# Fitting two helices to 8-oxo-dGTP diphosphatase

How do you grip a surface that offers so few polar side chains? This site on 8-oxo-dGTP diphosphatase is mostly leucine, proline and alanine, with exposed backbone groups and a glutamate and arginine at one end. Our binder is a 67-residue pair of helices. Every structure here is computed, and every verdict on binding comes from a prediction rather than a measurement.

Target sequence: MVGAAILDSVEQPTRVLAAQRAYPPALSGLWEFPGGKQEPGESAQDALVRECREELDVDVVLLDEVTPPAPEGWPLAGTAVMRVFVAVVTDAPTMDDAAGDPEALVRVGEDHLAVRWLPLADPAQILGLPWIPADLPIVAALLEMLRTE

Starting binder: QNKKSFKKFIKKEYLKNFKKLYEFFNEKIDKAIENGESDDEIIEIIEVFIENMSLLIEFLKIYFKKQ

Backbone model:
């Protein structure tokens, strides 16, 4: 599994994107990093770029990985692992039309109910979302990584 | 920029999330029963609940254990 911590800017990030799960019914309404499964022969990076296009209709550039506790990734429920990369939107065709409205940077596909741009200046608002439990330690690590602060 | 203050803040937020998730899954179970969903569907929700709460507990143990 791969996930993206999408920031609104490279140089002066102020927000990070969270996505609200639509599936499965037992998890519908919880929040996560957008992403998905790697396909056979696909690198983690290529998978994540593809998933961002499919789920959010955006092109992203990947930056640093949010360092997992083990080389294979962050543990998920069951036996799966996830790798999470910081990413930024490179080409948003609506950026000029969406000036001052960060929600216009992405379009929500059928895998998610909604997206939310969360303020990095307010970690309580970020951590206060009902995250999928597997993502909480990743959110905390992201906030430590980005804290220059 | 107090690193110990940030860790204490994260710990508090993890505990709040435990309470939120507990309520979230209980509500899912209640609605499944109300809607007359099959035994297999209700058991699946309970299995997902137990798996996710167990994972959150393991993260709390790791996070509280460090420093």
């Amino acid at each position: 599994m791969v996930g993206a911590a999408i920031l609104d800017s490279v140089e002066q990030p102020t927000r990070v994107l969270a996505a609200q799960r639509a599936y499965p019914p037992a998890l519908s309404g919880l929040w996560e990093f957008p992403g998905g499964k790697q396909e056979p022969g696909e690198s983690a990076q290529d998978a994540l770029v593809r998933e961002c296009r499919e789920e959010l209709d955006v092109d992203v550039v990947l930056l640093d990985e949010v360092t997992p506790p083990a080389p294979e990734g962050w543990p998920l429920a069951g036996t799966a692992v996830m790798r999470v990369f910081v990413a930024v939107v490179t080409d948003a065709p609506t950026m000029d039309d969406a000036a001052g409205d960060p929600e216009a940077l992405v379009r929500v596909g059928e895998d998610h109910l909604a997206v939310r741009w969360l303020p990095l200046a307010d970690p309580a608002q970020i951590l206060g979302l009902p995250w999928i439990p597997a993502d909480l330690p990743i959110v905390a690590a992201l906030l430590e990584m980005l804290r220059t602060e | 920029q107090n690193k110990k203050s940030f860790k204490k803040f994260i710990k508090k937020e993890y505990l709040k999330n435990f309470k939120k998730l507990y309520e979230f899954f209980n509500e899912k179970i209640d609605k499944a029963i109300e809607n007359g969903e099959s035994d297999d569907e209700i058991i699946e929700i309970i299995e997902v609940f137990i798996e996710n709460m167990s994972l959150l507990i393991e993260f709390l143990k790791i996070y509280f254990k460090k420093q």

Each design adds substitutions to the incumbent, the best binder so far.

## K8R and L56F

What do two larger side chains do? Binder Lys8 has no steady target contact, while Leu56 grazes the target's Pro133 and Leu136.

Predicted binding is essentially unchanged, so the starting binder stays. Phe56 packs against both residues without evident benefit, and Arg8 finds no partner.

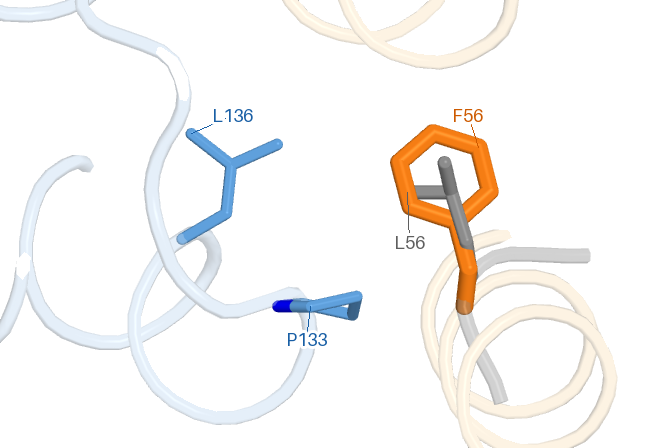
L56F beside target Pro133 and Leu136, with the old side chain gray, the new one orange and target residues blue. Each close-up shows one of several predicted models, with close polar atoms joined by dashes; a bond that most other predictions lack is treated as absent in the text.

## Q1M, I45H and K61I

What happens at the margins? Binder Gln1 brushes target Arg147, Ile45 brushes Ala26, and Lys61 makes no lasting contact.

The trio is predicted to improve binding and becomes the incumbent. Met1 hydrogen-bonds to Arg147 through its own backbone, and His45 rests on Ala26, while Ile61 stays off the target. Firmer edges may help, though no substitution can claim the credit alone.

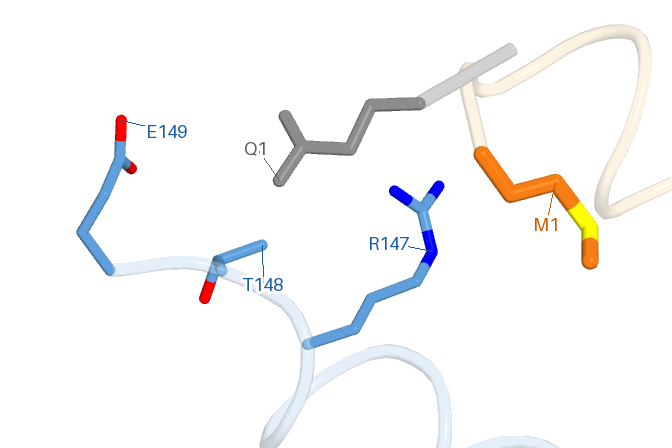
Q1M near target Arg147, Thr148 and Glu149.

## F25M and Q67Y

Can an aromatic ring be given up in one place and added in another? Binder Phe25 lies on target Leu27 and Leu30, and Gln67 hydrogen-bonds to Glu144.

This design scores far below the incumbent. Tyr67 packs on Ala141 and Glu144 and bonds to Ala141's backbone, but Met25 only skims the leucines and Ala26. Losing the ring's broad nonpolar face is the likelier cost.

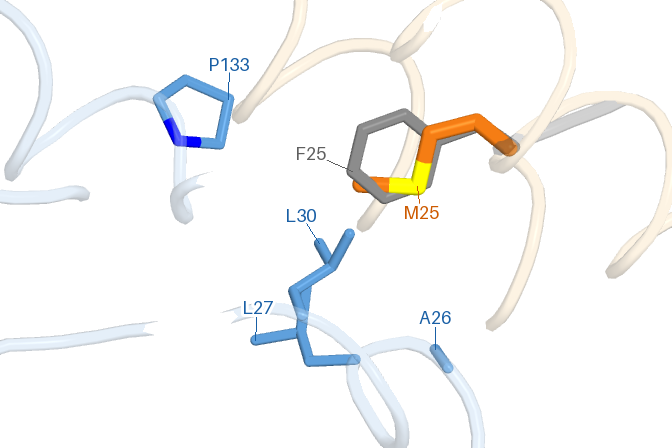
F25M with target Ala26, Leu27, Leu30 and Pro133.

## F6M and V48D

How do methionine and aspartate suit two packed positions? Binder Phe6 sits against target Leu143, Glu144 and Arg147, and Val48 against Ala26 and Leu27.

Together they are predicted to impair binding severely, leaving no reliable pose. The missing ring or a charge against nonpolar residues could be responsible.

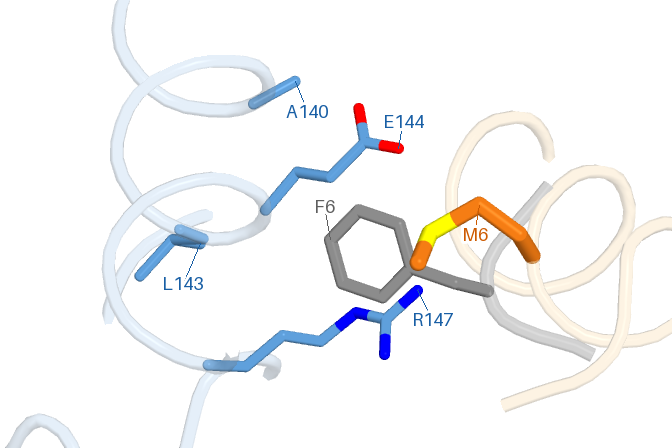
F6M laid onto the incumbent's pose, by target Ala140, Leu143, Glu144 and Arg147.

## L56H, I62A and Y63E

Can the second helix be less hydrophobic? Binder Leu56 touches target Pro133, and Ile62 touches Trp74, Pro75 and Pro137. Tyr63 covers Ala140 and Ala141 and hydrogen-bonds to Glu144.

The result scores below the incumbent. His56 keeps Pro133, but Ala62 loses contact and Glu63 scarcely reaches Pro137 and Ala140. Reduced packing, and an acid replacing Glu144's partner, may both contribute.

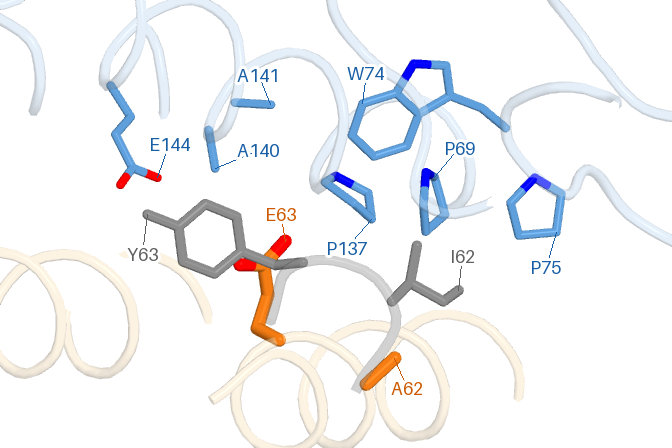
Y63E and I62A amid target Trp74, Pro75, Pro137, Ala140, Ala141 and Glu144.

## F6L, V48E and E51K

What about leucine and a rearrangement of charges? Binder Phe6 contacts target Leu143, Glu144 and Arg147, Val48 contacts Ala26 and Leu27, and Glu51 rests on Ala77.

The design falls far below the incumbent, with no trustworthy pose. Again, losing Phe6 coincides with an acid at 48, so their effects cannot be separated.

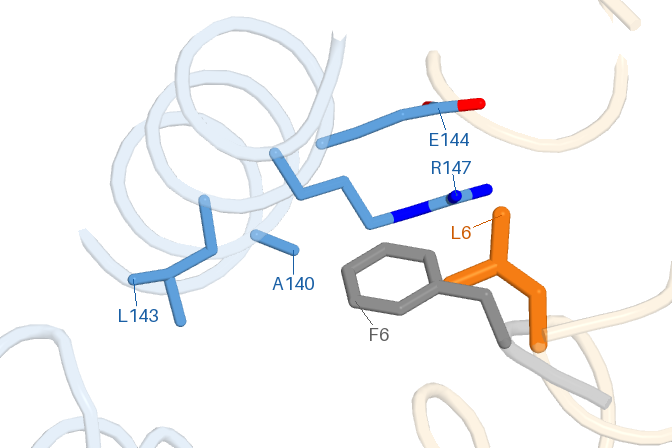
F6L superimposed on the incumbent's pose, near target Ala140, Leu143, Glu144 and Arg147.

## L21M, H45W and L55D

How does trading two leucines and adding tryptophan play out? Binder Leu21 meets target Pro130 and Pro133, His45 meets Ala26, and Leu55 spans Leu76, Ala77 and Ala134.

The changes are predicted to impair binding sharply. Met21 adds Leu30 and Trp45 adds Pro25, but Asp55 retains only a glancing contact with Ala77. A short, charged side chain probably suits that nonpolar patch poorly.

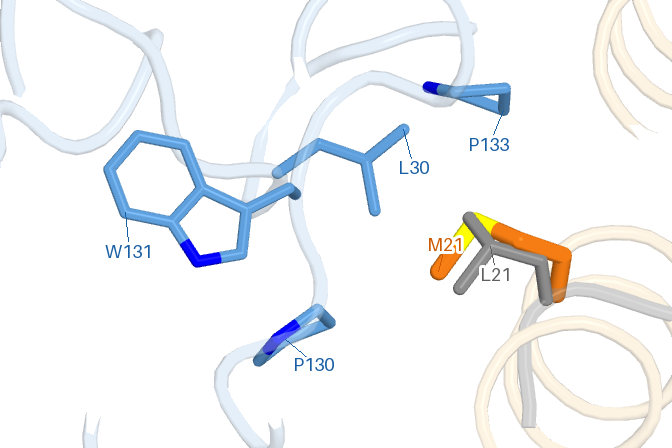
L21M among target Leu30, Pro130, Trp131 and Pro133.

## M1K and F59Y

What do an added amine and hydroxyl bring? Binder Met1's backbone bonds to target Arg147, and Phe59 packs on Leu136, Pro137 and Ala140.

The pair scores below the incumbent. Lys1 loses the hydrogen bond, perhaps repelled by the arginine. Tyr59 shifts to Ala134 and Pro137, and binder Leu55 loses Leu76 and Ala77. Either substitution could be at fault.

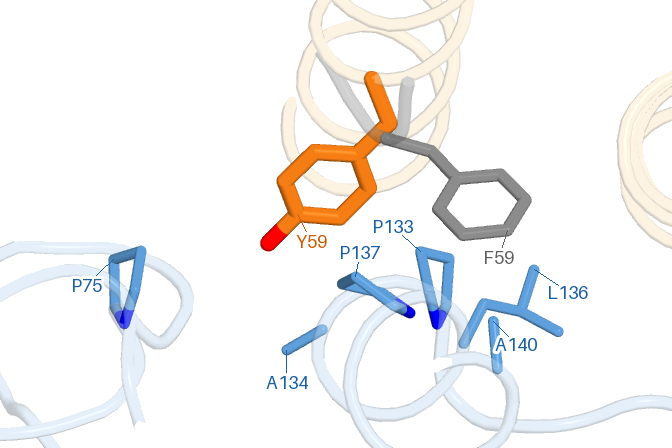
F59Y with target Pro75, Pro133, Ala134, Leu136, Pro137 and Ala140.

## F9L and F24H

Can two phenylalanines be replaced at once? Binder Phe9 covers target Pro123, Ala124 and Leu127, while Phe24 lies on Leu30.

This combination is predicted to impair binding. Leu9 keeps all three contacts, and His24 adds Leu27 and a bond to Ser28's backbone. However, binder Phe25 comes off Leu27 and Leu30, which may outweigh those additions.

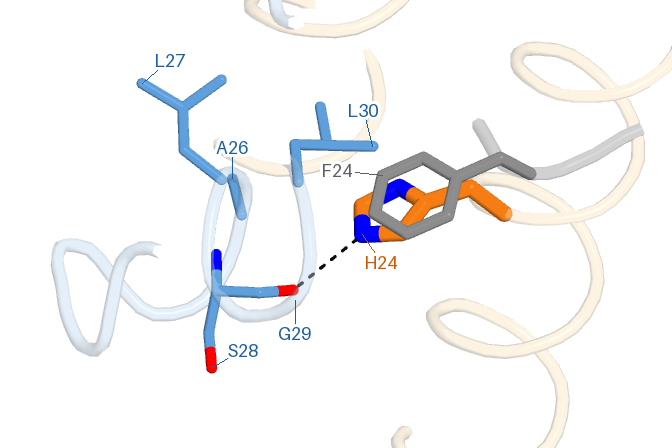
F24H beside target Ala26, Leu27, Ser28, Gly29 and Leu30.

## L55E

Does glutamate fit where binder Leu55 packs on target Leu76, Ala77 and Ala134?

It scores below the incumbent. Glu55 merely grazes those residues and Pro133. This lone substitution supports the inference from Asp55: the patch favors hydrocarbon over a carboxylate, which is costly to pull out of water.

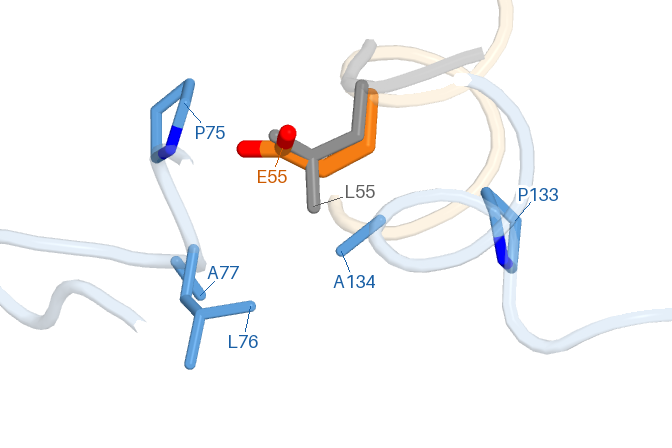
L55E facing target Pro75, Leu76, Ala77, Pro133 and Ala134.

## F9L

What does this substitution do alone, where binder Phe9 covers target Pro123, Ala124 and Leu127?

It is predicted to improve binding and is carried forward. Leu9 touches the same residues, so the contacts do not explain the gain. The result does implicate F24H in the earlier pair's decline.

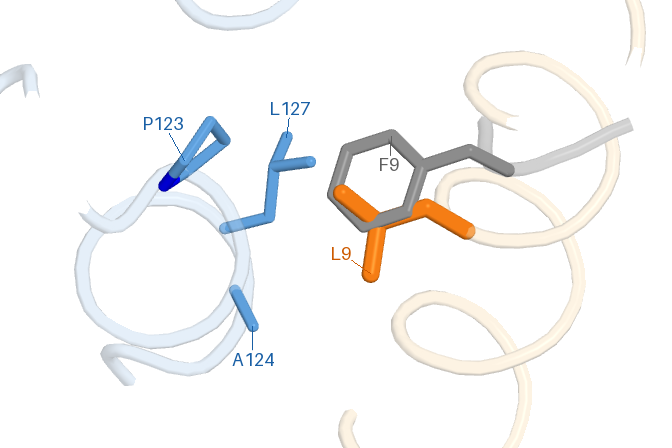
F9L against target Pro123, Ala124 and Leu127.

## V48T and Q67N

How do small polar replacements fare? Binder Val48 packs on target Ala26 and Leu27, and Gln67 hydrogen-bonds to Glu144.

The design scores above the incumbent and replaces it. Thr48, branched like valine and uncharged, keeps both contacts. Asn67 lets go of the target, while binder Phe59 gains Pro75 and Ala134. Which substitution helps is unresolved, but the terminal bond looks dispensable.

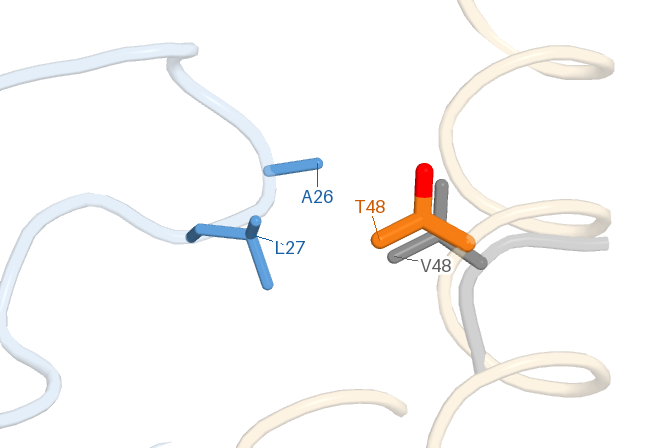
V48T next to target Ala26 and Leu27.

## K28L, N52M and L55F

Does a nonpolar site welcome more hydrocarbon? Binder Lys28 bonds to the backbone of target Pro25 and Ser28, Asn52 touches Pro133, and Leu55 touches Ala77 and Ala134.

These substitutions are predicted to impair binding greatly, and no dependable pose emerges. Leucine cannot make lysine's side-chain hydrogen bonds, and the bulkier residues at 52 and 55 may crowd the interface.

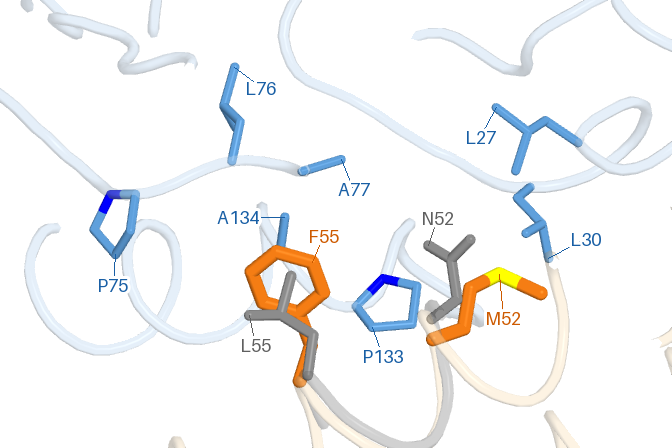
L55F and N52M with target Leu27, Leu30, Pro75, Leu76, Ala77, Pro133 and Ala134.

## I10V, E13A and N52E

What follows from trimming two side chains and moving a charge? Binder Ile10 contacts target Ala140, Glu13 contacts Leu127, and Asn52 contacts Pro133.

This design scores above the incumbent and takes over. Val10 and Ala13 keep their partners, while Glu52 reaches Leu27 as well as Pro133. Its longer chain may help, as may removing an acid beside Leu127.

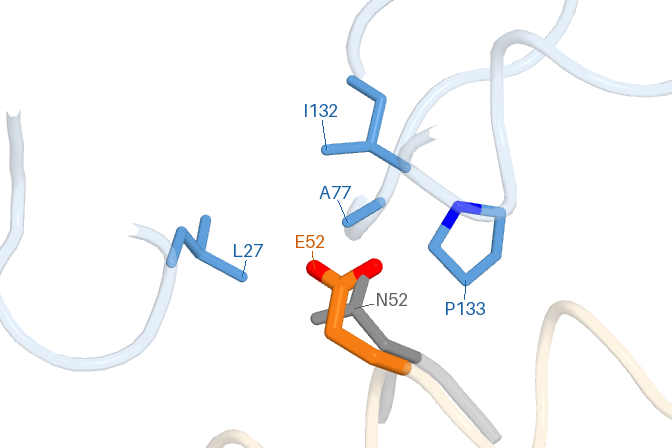
N52E near target Leu27, Ala77, Ile132 and Pro133.

## N2E, V10F and E52Y

Is there room for two more rings? Binder Val10 sits on target Ala140 and Glu52 on Leu27 and Pro133, while Asn2 brushes Arg147.

The design lands far below the incumbent. Phe10 adds Leu127, Tyr52 adds Ala77 and Ile132, and Glu2 has no steady partner. The extra contacts do not explain the drop, though the rings may strain the fit.

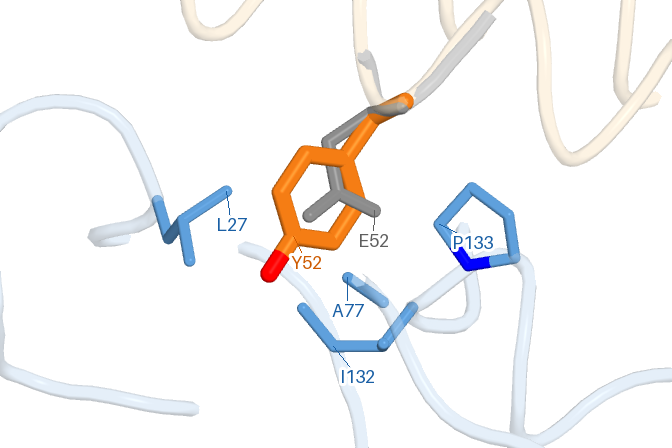
E52Y among target Leu27, Ala77, Ile132 and Pro133.

## F59N

Can a small amide stand in for binder Phe59, which covers target Pro75, Pro133, Ala134 and Pro137?

Predicted binding holds about level, and the incumbent keeps Phe59. Asn59 packs on Pro137 and hydrogen-bonds to Pro133's backbone, which plausibly offsets the lost packing.

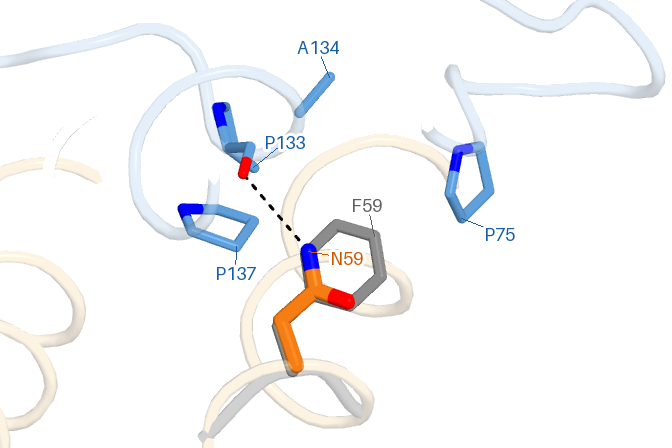
F59N with target Pro75, Pro133, Ala134 and Pro137.

## F24H, S54T and F59L

How do these three combine? Binder Phe24 rests on target Leu30, Ser54 has no steady contact, and Phe59 covers Pro75, Pro133, Ala134 and Pro137.

They score far below the incumbent, without a credible pose. His24 is already suspect, and Leu59 offers neither a ring nor asparagine's hydrogen bond, but neither is tested alone.

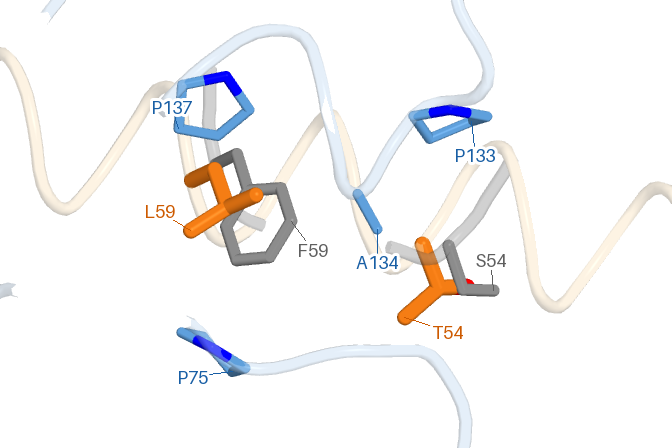
F59L and S54T laid onto the incumbent's pose, by target Pro75, Pro133, Ala134 and Pro137.

## N2L, F24L and E52M

What do three flexible, nonpolar side chains offer? Binder Asn2 grazes target Arg147, Phe24 touches Leu30, and Glu52 touches Leu27 and Pro133.

The set is predicted to impair binding. Leu24 and Met52 keep their predecessors' partners, and Leu2 has none. Binder Leu21 loses Pro130 and Pro133, hinting at disturbed packing nearby.

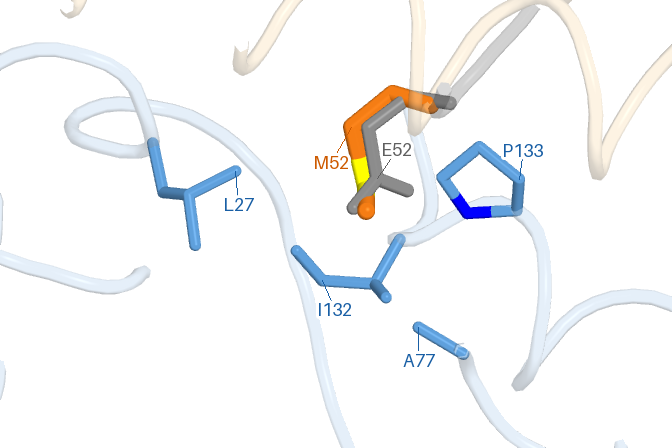
E52M beside target Leu27, Ala77, Ile132 and Pro133.

## What this target wants

The best design carries Q1M, F9L, I10V, E13A, I45H, V48T, N52E, K61I and Q67N. It scores far above the start, with a confidently predicted interface.

Final binder: MNKKSFKKLVKKAYLKNFKKLYEFFNEKIDKAIENGESDDEIIEHIETFIEEMSLLIEFLIIYFKKN

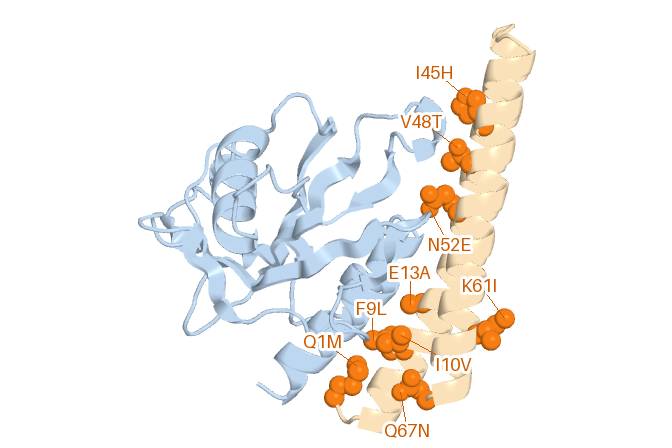
The final complex, with the target pale blue, the binder pale orange and side chains that differ from the start as orange spheres.

On the binder's first helix, the predictions favor keeping Phe6 against target Leu143, Glu144 and Arg147, and Phe24 and Phe25 against Leu30 and Leu27. Leucine suits position 9, the only gain traced to a single substitution, and small side chains suffice at 10 and 13. Binder Tyr14 and Leu21 cover target Leu136, Pro130 and Pro133, while Asn17, Lys20 and Lys28 supply hydrogen bonds to the target's backbone.

On the second helix, they favor leucine at 55 against target Ala77 and Ala134, with His45, Thr48 and Glu52 around the target's Ala26 and Leu27. Position 59 accepts either phenylalanine's packing or asparagine's backbone bond.

The clearest thing to avoid is an acid at 55. Acids at 48, histidine at 24, rings at 10 and 52, and loss of Phe6 or Lys28 also look unfavorable, though each appears only alongside other substitutions. In these models, extra bulk and extra contacts are no guarantee of a better fit.